Engineer: The target is a single-stranded DNA-binding protein from Neisseriaceae, and the site spans a helix, strands and nearby loops. The binder is a nanobody, numbered sequentially along its chain.

Target: MSVQLSVRGNLGAEFNLRPVASPKNDEASIVLNFSVASPNFKRNAEGKSEVVSTEWISCEYWNRDAAHLHKILQVGMPVFVTGEERYETYTNRDGIEVRVRKLRVQDVFIVPTERVEAIKLRPKREQSQDNNHVEDADDDIPM

Starting nanobody: EVQLVESGGGLVQAGGSLRLSCVASGITLDDRLLAWYRQPPGNERDWVATIYEDQLWYADSVKGRFTVSRDNAKNTLYLQMNSLEPEDTATYYCWDNDDNIWGQGTLVTVSS

Analyst: All structures and all effects on binding here are computed, not measured.

Engineer: What does Trp57→Tyr, in the binder's CDR2, do?

Analyst: It is expected to reduce affinity, so the starting design remains the current lead. The tryptophan lies against target Leu17 and Pro19, a nonpolar patch that probably suits its broad ring. The mutant cannot be placed reliably on the target, so tyrosine's contacts are unknown.

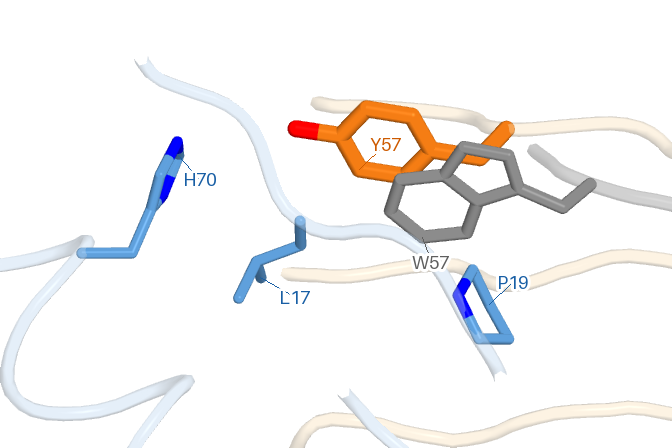
Trp57→Tyr, with the old side chain gray, the new one orange, and target Leu17, Pro19 and His70 blue. In every panel, a dashed line is a polar contact in that particular model; the text goes by what most predictions agree on, which may be fewer bonds.

Engineer: And Tyr52→Phe, in the same loop?

Analyst: It ranks about the same and is not kept. Tyrosine touches target Leu17 and Ala67 and hydrogen-bonds to the Ala67 backbone. Phenylalanine lacks the hydroxyl for that bond, but in a shifted pose it keeps both neighbors and adds target Lys71, which may compensate.

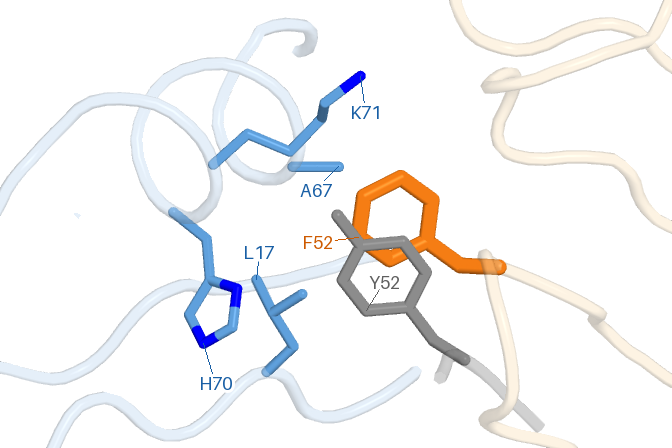
Tyr52→Phe beside target Leu17, Ala67, His70 and Lys71.

Engineer: How does Asp99→Gln in CDR3 fare?

Analyst: Predicted affinity is essentially unchanged, and the current lead stays. Aspartate forms a salt bridge with target Arg125, while neutral glutamine finds no lasting partner. That bridge apparently contributes little here.

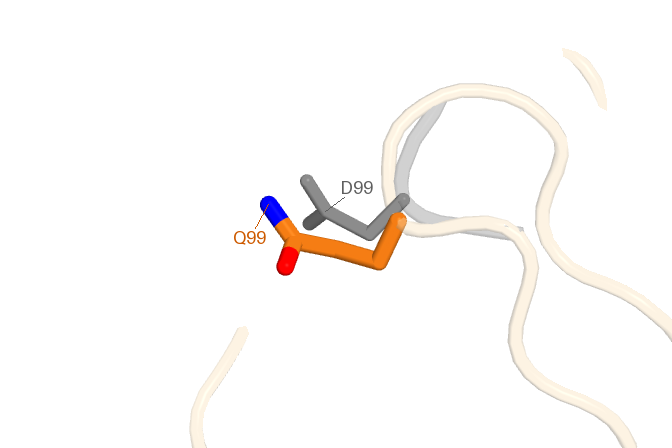
Asp99→Gln, with the old binder overlaid on the new pose and no target residue near enough to draw.

Engineer: What about Trp95→His, also in CDR3?

Analyst: This mutant is expected to be a stronger binder and becomes the current lead. Tryptophan rests on target Ser29, whereas histidine only grazes Ser29 and Arg64. Elsewhere, binder Tyr37 gains a hydrogen bond to the target's Val20 backbone, and binder Asn97 bonds to Ser29's backbone and side chain. The smaller ring may let these polar groups settle together.

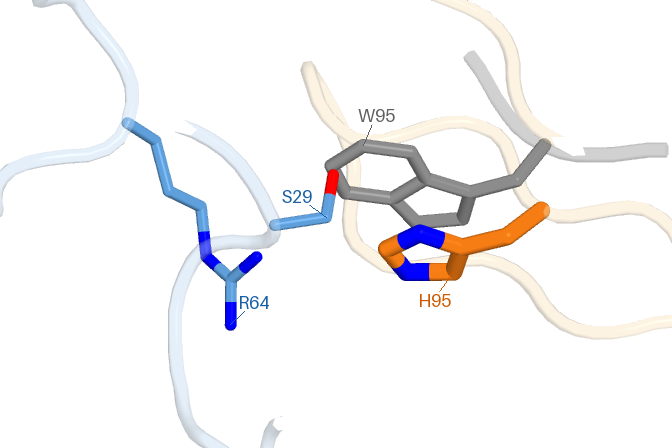
Trp95→His with target Ser29 and Arg64.

Engineer: With His95 in place, what comes of Tyr52→Ile?

Analyst: It ranks worse and is dropped. Tyrosine's contact with target Leu17 and its bond to the Ala67 backbone disappear, leaving a faint touch on Ala67. Since phenylalanine does without that bond, the likelier problem is replacing a flat ring with a shorter, branched chain.

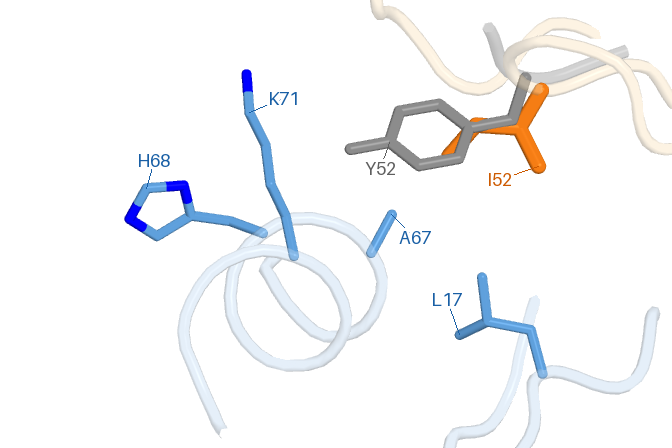
Tyr52→Ile among target Leu17, Ala67, His68 and Lys71.

Engineer: Arg32→Asp reverses a charge in CDR1. What happens?

Analyst: It is expected to enhance affinity and is carried forward. Neither residue holds a steady target contact, so direct contacts don't explain it. Elsewhere, binder Arg45 and His95 gain hydrogen bonds to target Asn25 and Ser29 respectively, and binder Trp102 meets target Pro23. A more negative loop may also suit the site's arginines and lysine.

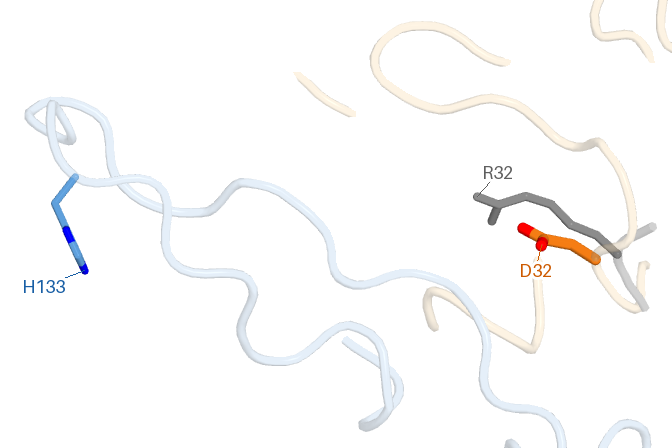
Arg32→Asp with target His133.

Engineer: What does Asn97→Asp do in CDR3?

Analyst: It ranks far worse, so Asn97 stays. Asparagine hydrogen-bonds to target Ser29 and to the backbones of Ser29 and Arg64. Aspartate keeps the Ser29 bonds and adds a salt bridge to Arg64, but loses the bond to Arg64's backbone, plausibly because its side chain cannot donate a hydrogen. Binder Arg45 also loses its bond to target Asn25.

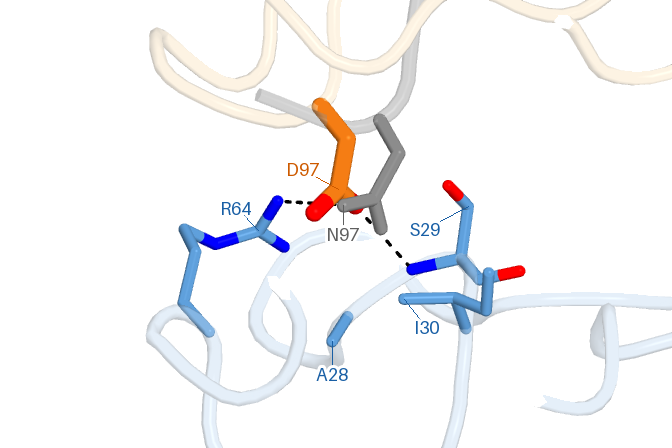
Asn97→Asp amid target Ala28, Ser29, Ile30 and Arg64.

Engineer: And next door, Asp98→Asn?

Analyst: The ranking holds level, and the mutation is not adopted. Both side chains only brush target Arg64, so the negative charge seems dispensable.

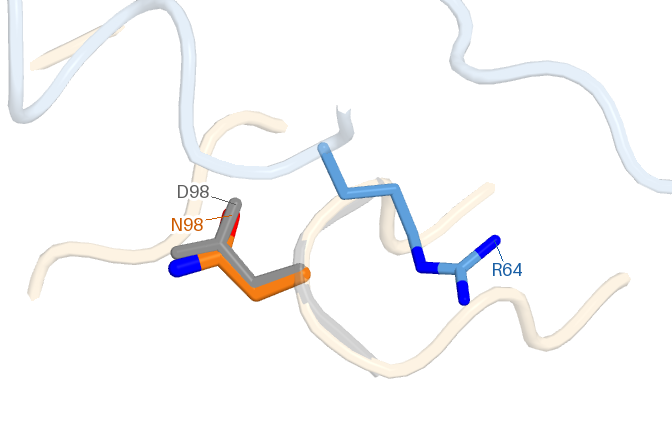
Asp98→Asn near target Arg64.

Engineer: What about Asp98→Gly?

Analyst: That mutant is less likely to bind, by the model, and is set aside. The light touch on target Arg64 persists, so the contacts offer no explanation. Glycine may loosen the loop that positions binder Asn97, which aspartate and asparagine would not do.

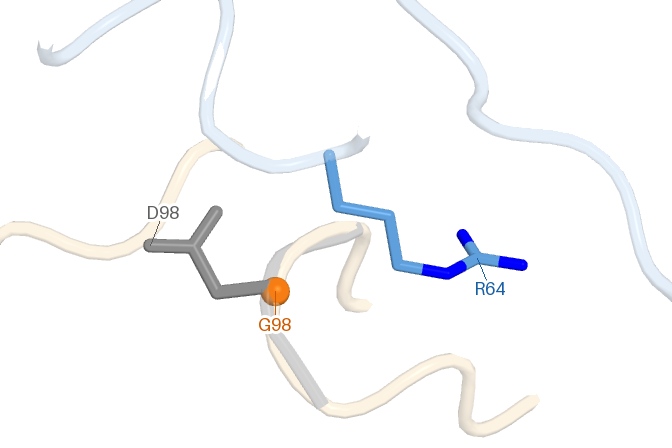
Asp98→Gly near target Arg64.

Engineer: Back in CDR2, how does Tyr52→His compare?

Analyst: Expected affinity is similar, and the current lead is unchanged. Histidine still sits against target Ala67, though without tyrosine's hydrogen bond or Leu17 contact. Taken with phenylalanine and isoleucine, this suggests that a flat ring matters more than either interaction.

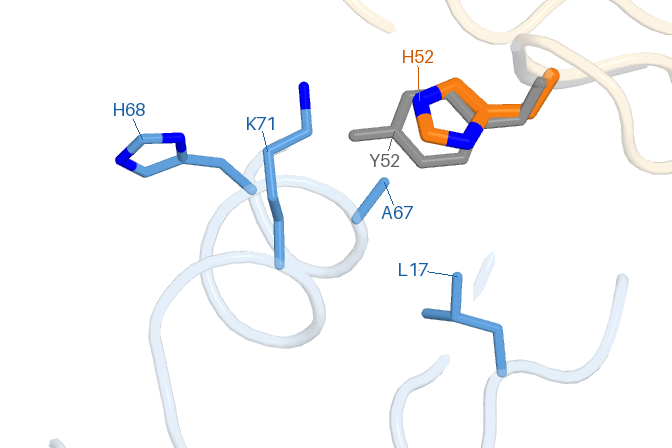
Tyr52→His with target Leu17, Ala67, His68 and Lys71.

Engineer: Suppose Tyr52→Phe and Asp99→Gln come together?

Analyst: The pair ranks better, and both enter the current lead. Phe52 gives up target Leu17 and the Ala67 hydrogen bond, and lies along the helix at Ala67, His68 and Lys71. Asp99 has no stable partner by this stage, whereas Gln99 leans on target Arg125. That arginine also gains salt bridges from binder Asp30 and Asp32 and a bond from the Thr28 backbone. Neither mutation helped alone in the starting design, so the gain may depend on their pairing or on the intervening changes.

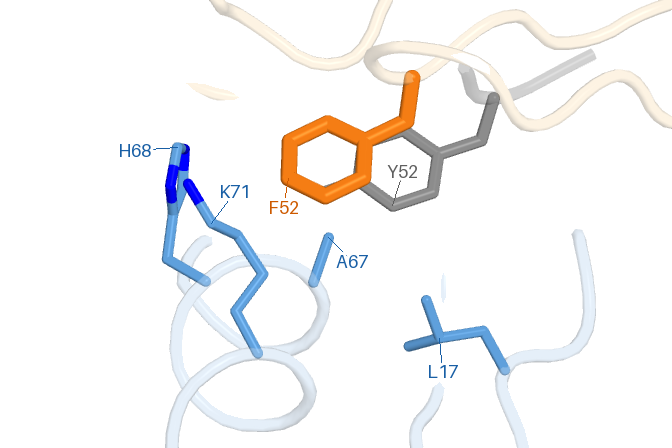
Tyr52→Phe in the double mutant, with target Leu17, Ala67, His68 and Lys71.

Engineer: What is the effect of Trp57→Ile in CDR2?

Analyst: A weaker binder is expected, so tryptophan stays. Isoleucine reaches target Pro19 but no longer Leu17, and binder Phe52 loses its contact with target Lys71. With tyrosine also ranking worse, this patch seems to need tryptophan's breadth, beyond simply a nonpolar or aromatic side chain.

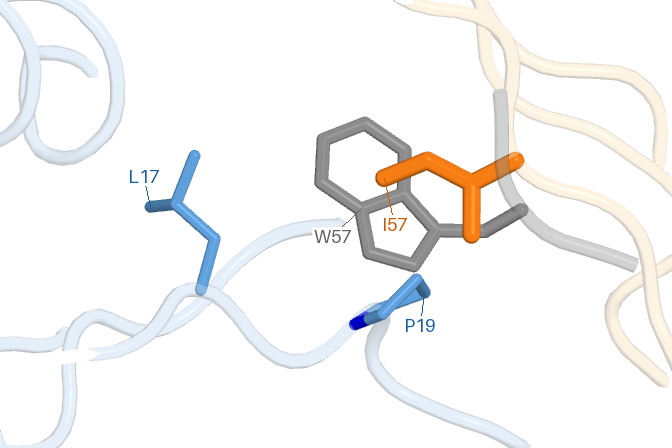
Trp57→Ile with target Leu17 and Pro19.

Engineer: And Glu53→Asp, in that loop too?

Analyst: It makes no real difference to the ranking and is not kept. Either acid lies against target Lys71 and forms a salt bridge with it, so the shorter chain appears to reach well enough.

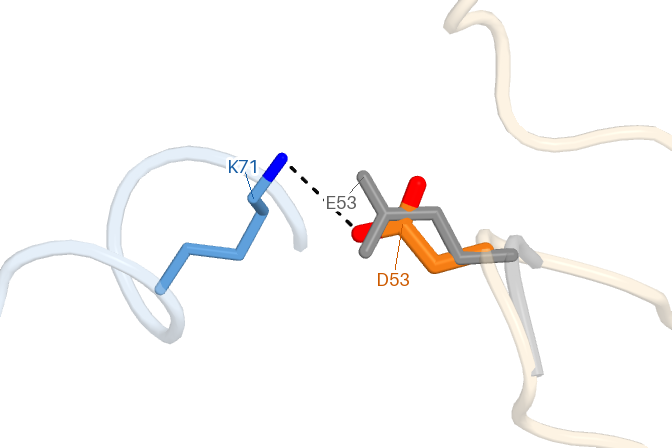
Glu53→Asp beside target Lys71.

Engineer: What if Glu53→Asp is combined with Thr28→Asp in CDR1?

Analyst: Predicted affinity stays about level, and neither is retained. Asp53 keeps the salt bridge to target Lys71 with less packing. Asp28 merely skims target Arg125, losing threonine's backbone bond, and binder Asp30 loses its bridge there. A new bond from the binder's Asp31 backbone to target His68 may offset this.

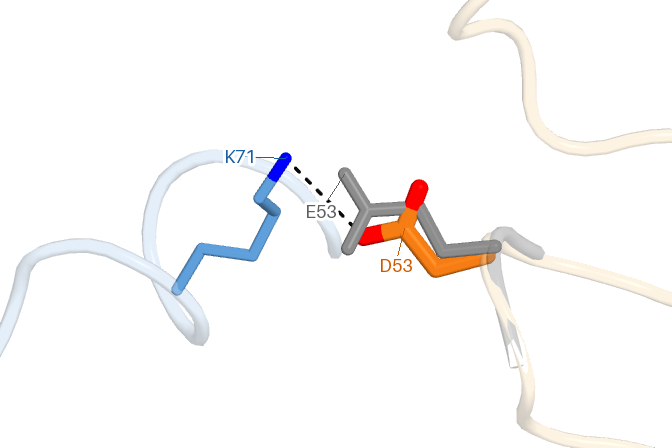
Glu53→Asp in the double mutant, beside target Lys71.

Engineer: How do Asp31→Glu and Leu33→Ile, both in CDR1, fare together?

Analyst: They are expected to reduce affinity sharply and are discarded. Position 31 loses its salt bridge to target Arg122, while Ile33 keeps leucine's contact with target Ile30 and adds Ala67. Binder Thr28 and Asp30 lose their bonds to target Arg125, and binder Arg45 its bond to target Ser22. Extra packing on target Leu17, Pro19 and Ile30 apparently cannot compensate. This mutant alone cannot separate the two mutations.

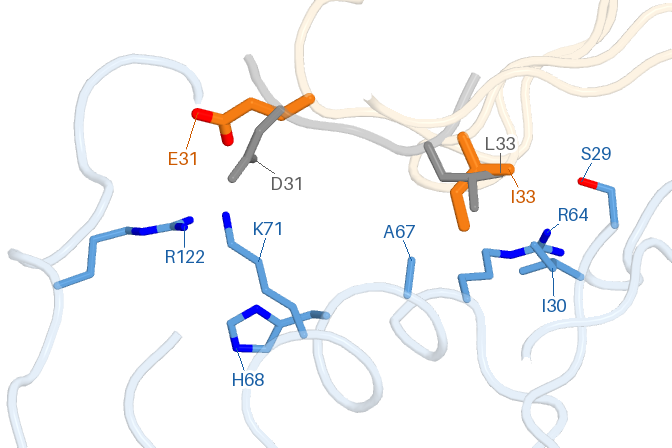
Leu33→Ile and Asp31→Glu with target residues including Ile30, Ala67 and Arg122.

Engineer: Then what does Asp31→Glu do by itself?

Analyst: It ranks alongside the current lead, which stays. The bridge to target Arg122 again gives way to a glancing contact, with another at His68. That points to Leu33→Ile, alone or in combination, as the source of the pair's large drop. Branching near the backbone may displace CDR1.

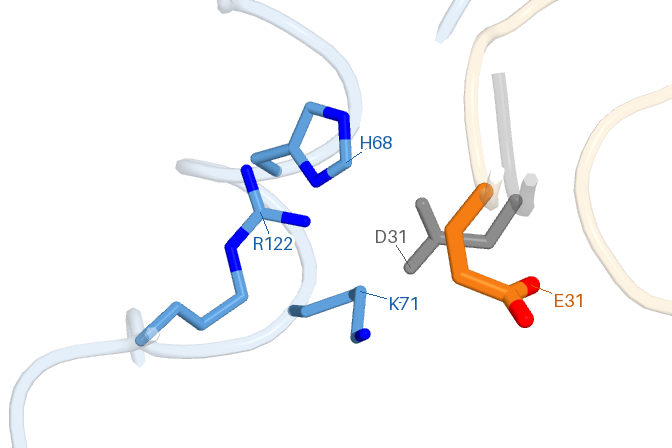
Asp31→Glu with target His68, Lys71 and Arg122.

Engineer: What about Thr28→Ser in CDR1 with Gln99→Asp in CDR3?

Analyst: No appreciable change in affinity is expected, and neither is taken up. Target Arg125 loses the backbone bond from position 28, the packing from position 99 and the bridge from binder Asp30, while the binder's Asp31 backbone gains a bond to target His68. These polar contacts seem exchangeable, which cautions against crediting Gln99 alone for the earlier gain.

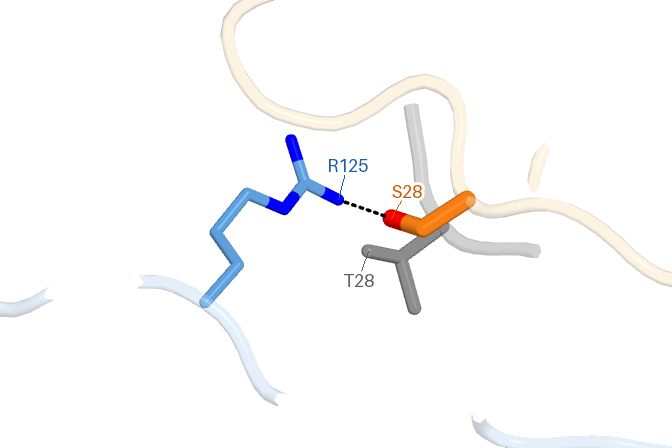
Thr28→Ser near target Arg125.

Engineer: And Asn97→Ile in CDR3?

Analyst: By the model, this mutant is far less likely to bind. Isoleucine touches target Ser29, but all of asparagine's hydrogen bonds with Ser29 and Arg64 vanish. Binder Thr28, Asp30 and Asp32 also lose their bonds to target Arg125. As with aspartate, the likely cost is losing an amide that both donates and accepts hydrogen bonds.

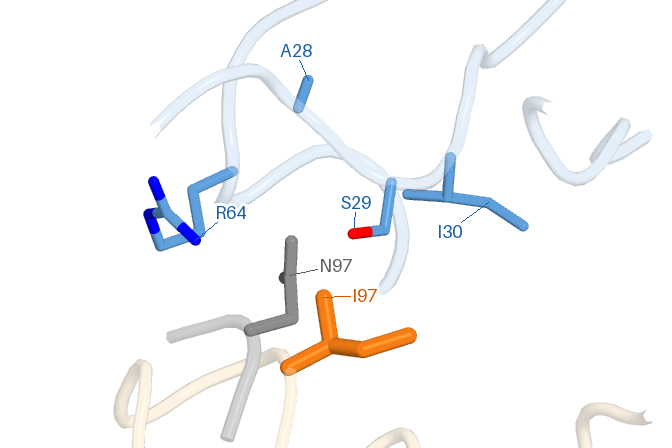
Asn97→Ile amid target Ala28, Ser29, Ile30 and Arg64.

Engineer: Which design comes out best overall?

Analyst: The current lead, carrying Arg32→Asp, Tyr52→Phe, Trp95→His and Asp99→Gln. It ranks far better than the start, and its interface is predicted with moderate confidence.

Its sequence: EVQLVESGGGLVQAGGSLRLSCVASGITLDDDLLAWYRQPPGNERDWVATIFEDQLWYADSVKGRFTVSRDNAKNTLYLQMNSLEPEDTATYYCHDNDQNIWGQGTLVTVSS

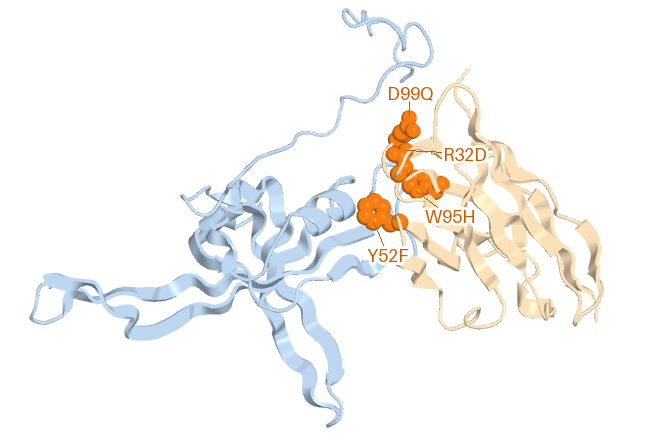
The final complex, with the target pale blue, the binder pale orange and the changed side chains as orange spheres.

Engineer: So what does this target want from a binder?

Analyst: The predictions favor asparagine at binder position 97, bonding with target Ser29 and Arg64, and tryptophan at 57, covering target Leu17 and Pro19. They prefer histidine to bulky tryptophan at 95, a flat ring at 52 against the target helix, and probably leucine at 33 on target Ile30. The binder's framework residues Tyr37, Arg45, Trp47 and Trp102 hold the target stretch from Pro19 to Pro23, though no mutant tests them.

Around that core, the predictions favor an acidic CDR1, including Asp32, facing target Arg122 and Arg125, and accept either acid at 53 opposite target Lys71. Binder positions 28, 31 and 99 tolerate some polar exchanges. What they disfavor is aspartate or isoleucine at 97, smaller side chains at 57, isoleucine at 52 and probably 33, and glycine at 98. Here, an added salt bridge or extra packing is not predicted to make up for disrupted hydrogen bonds at Asn97.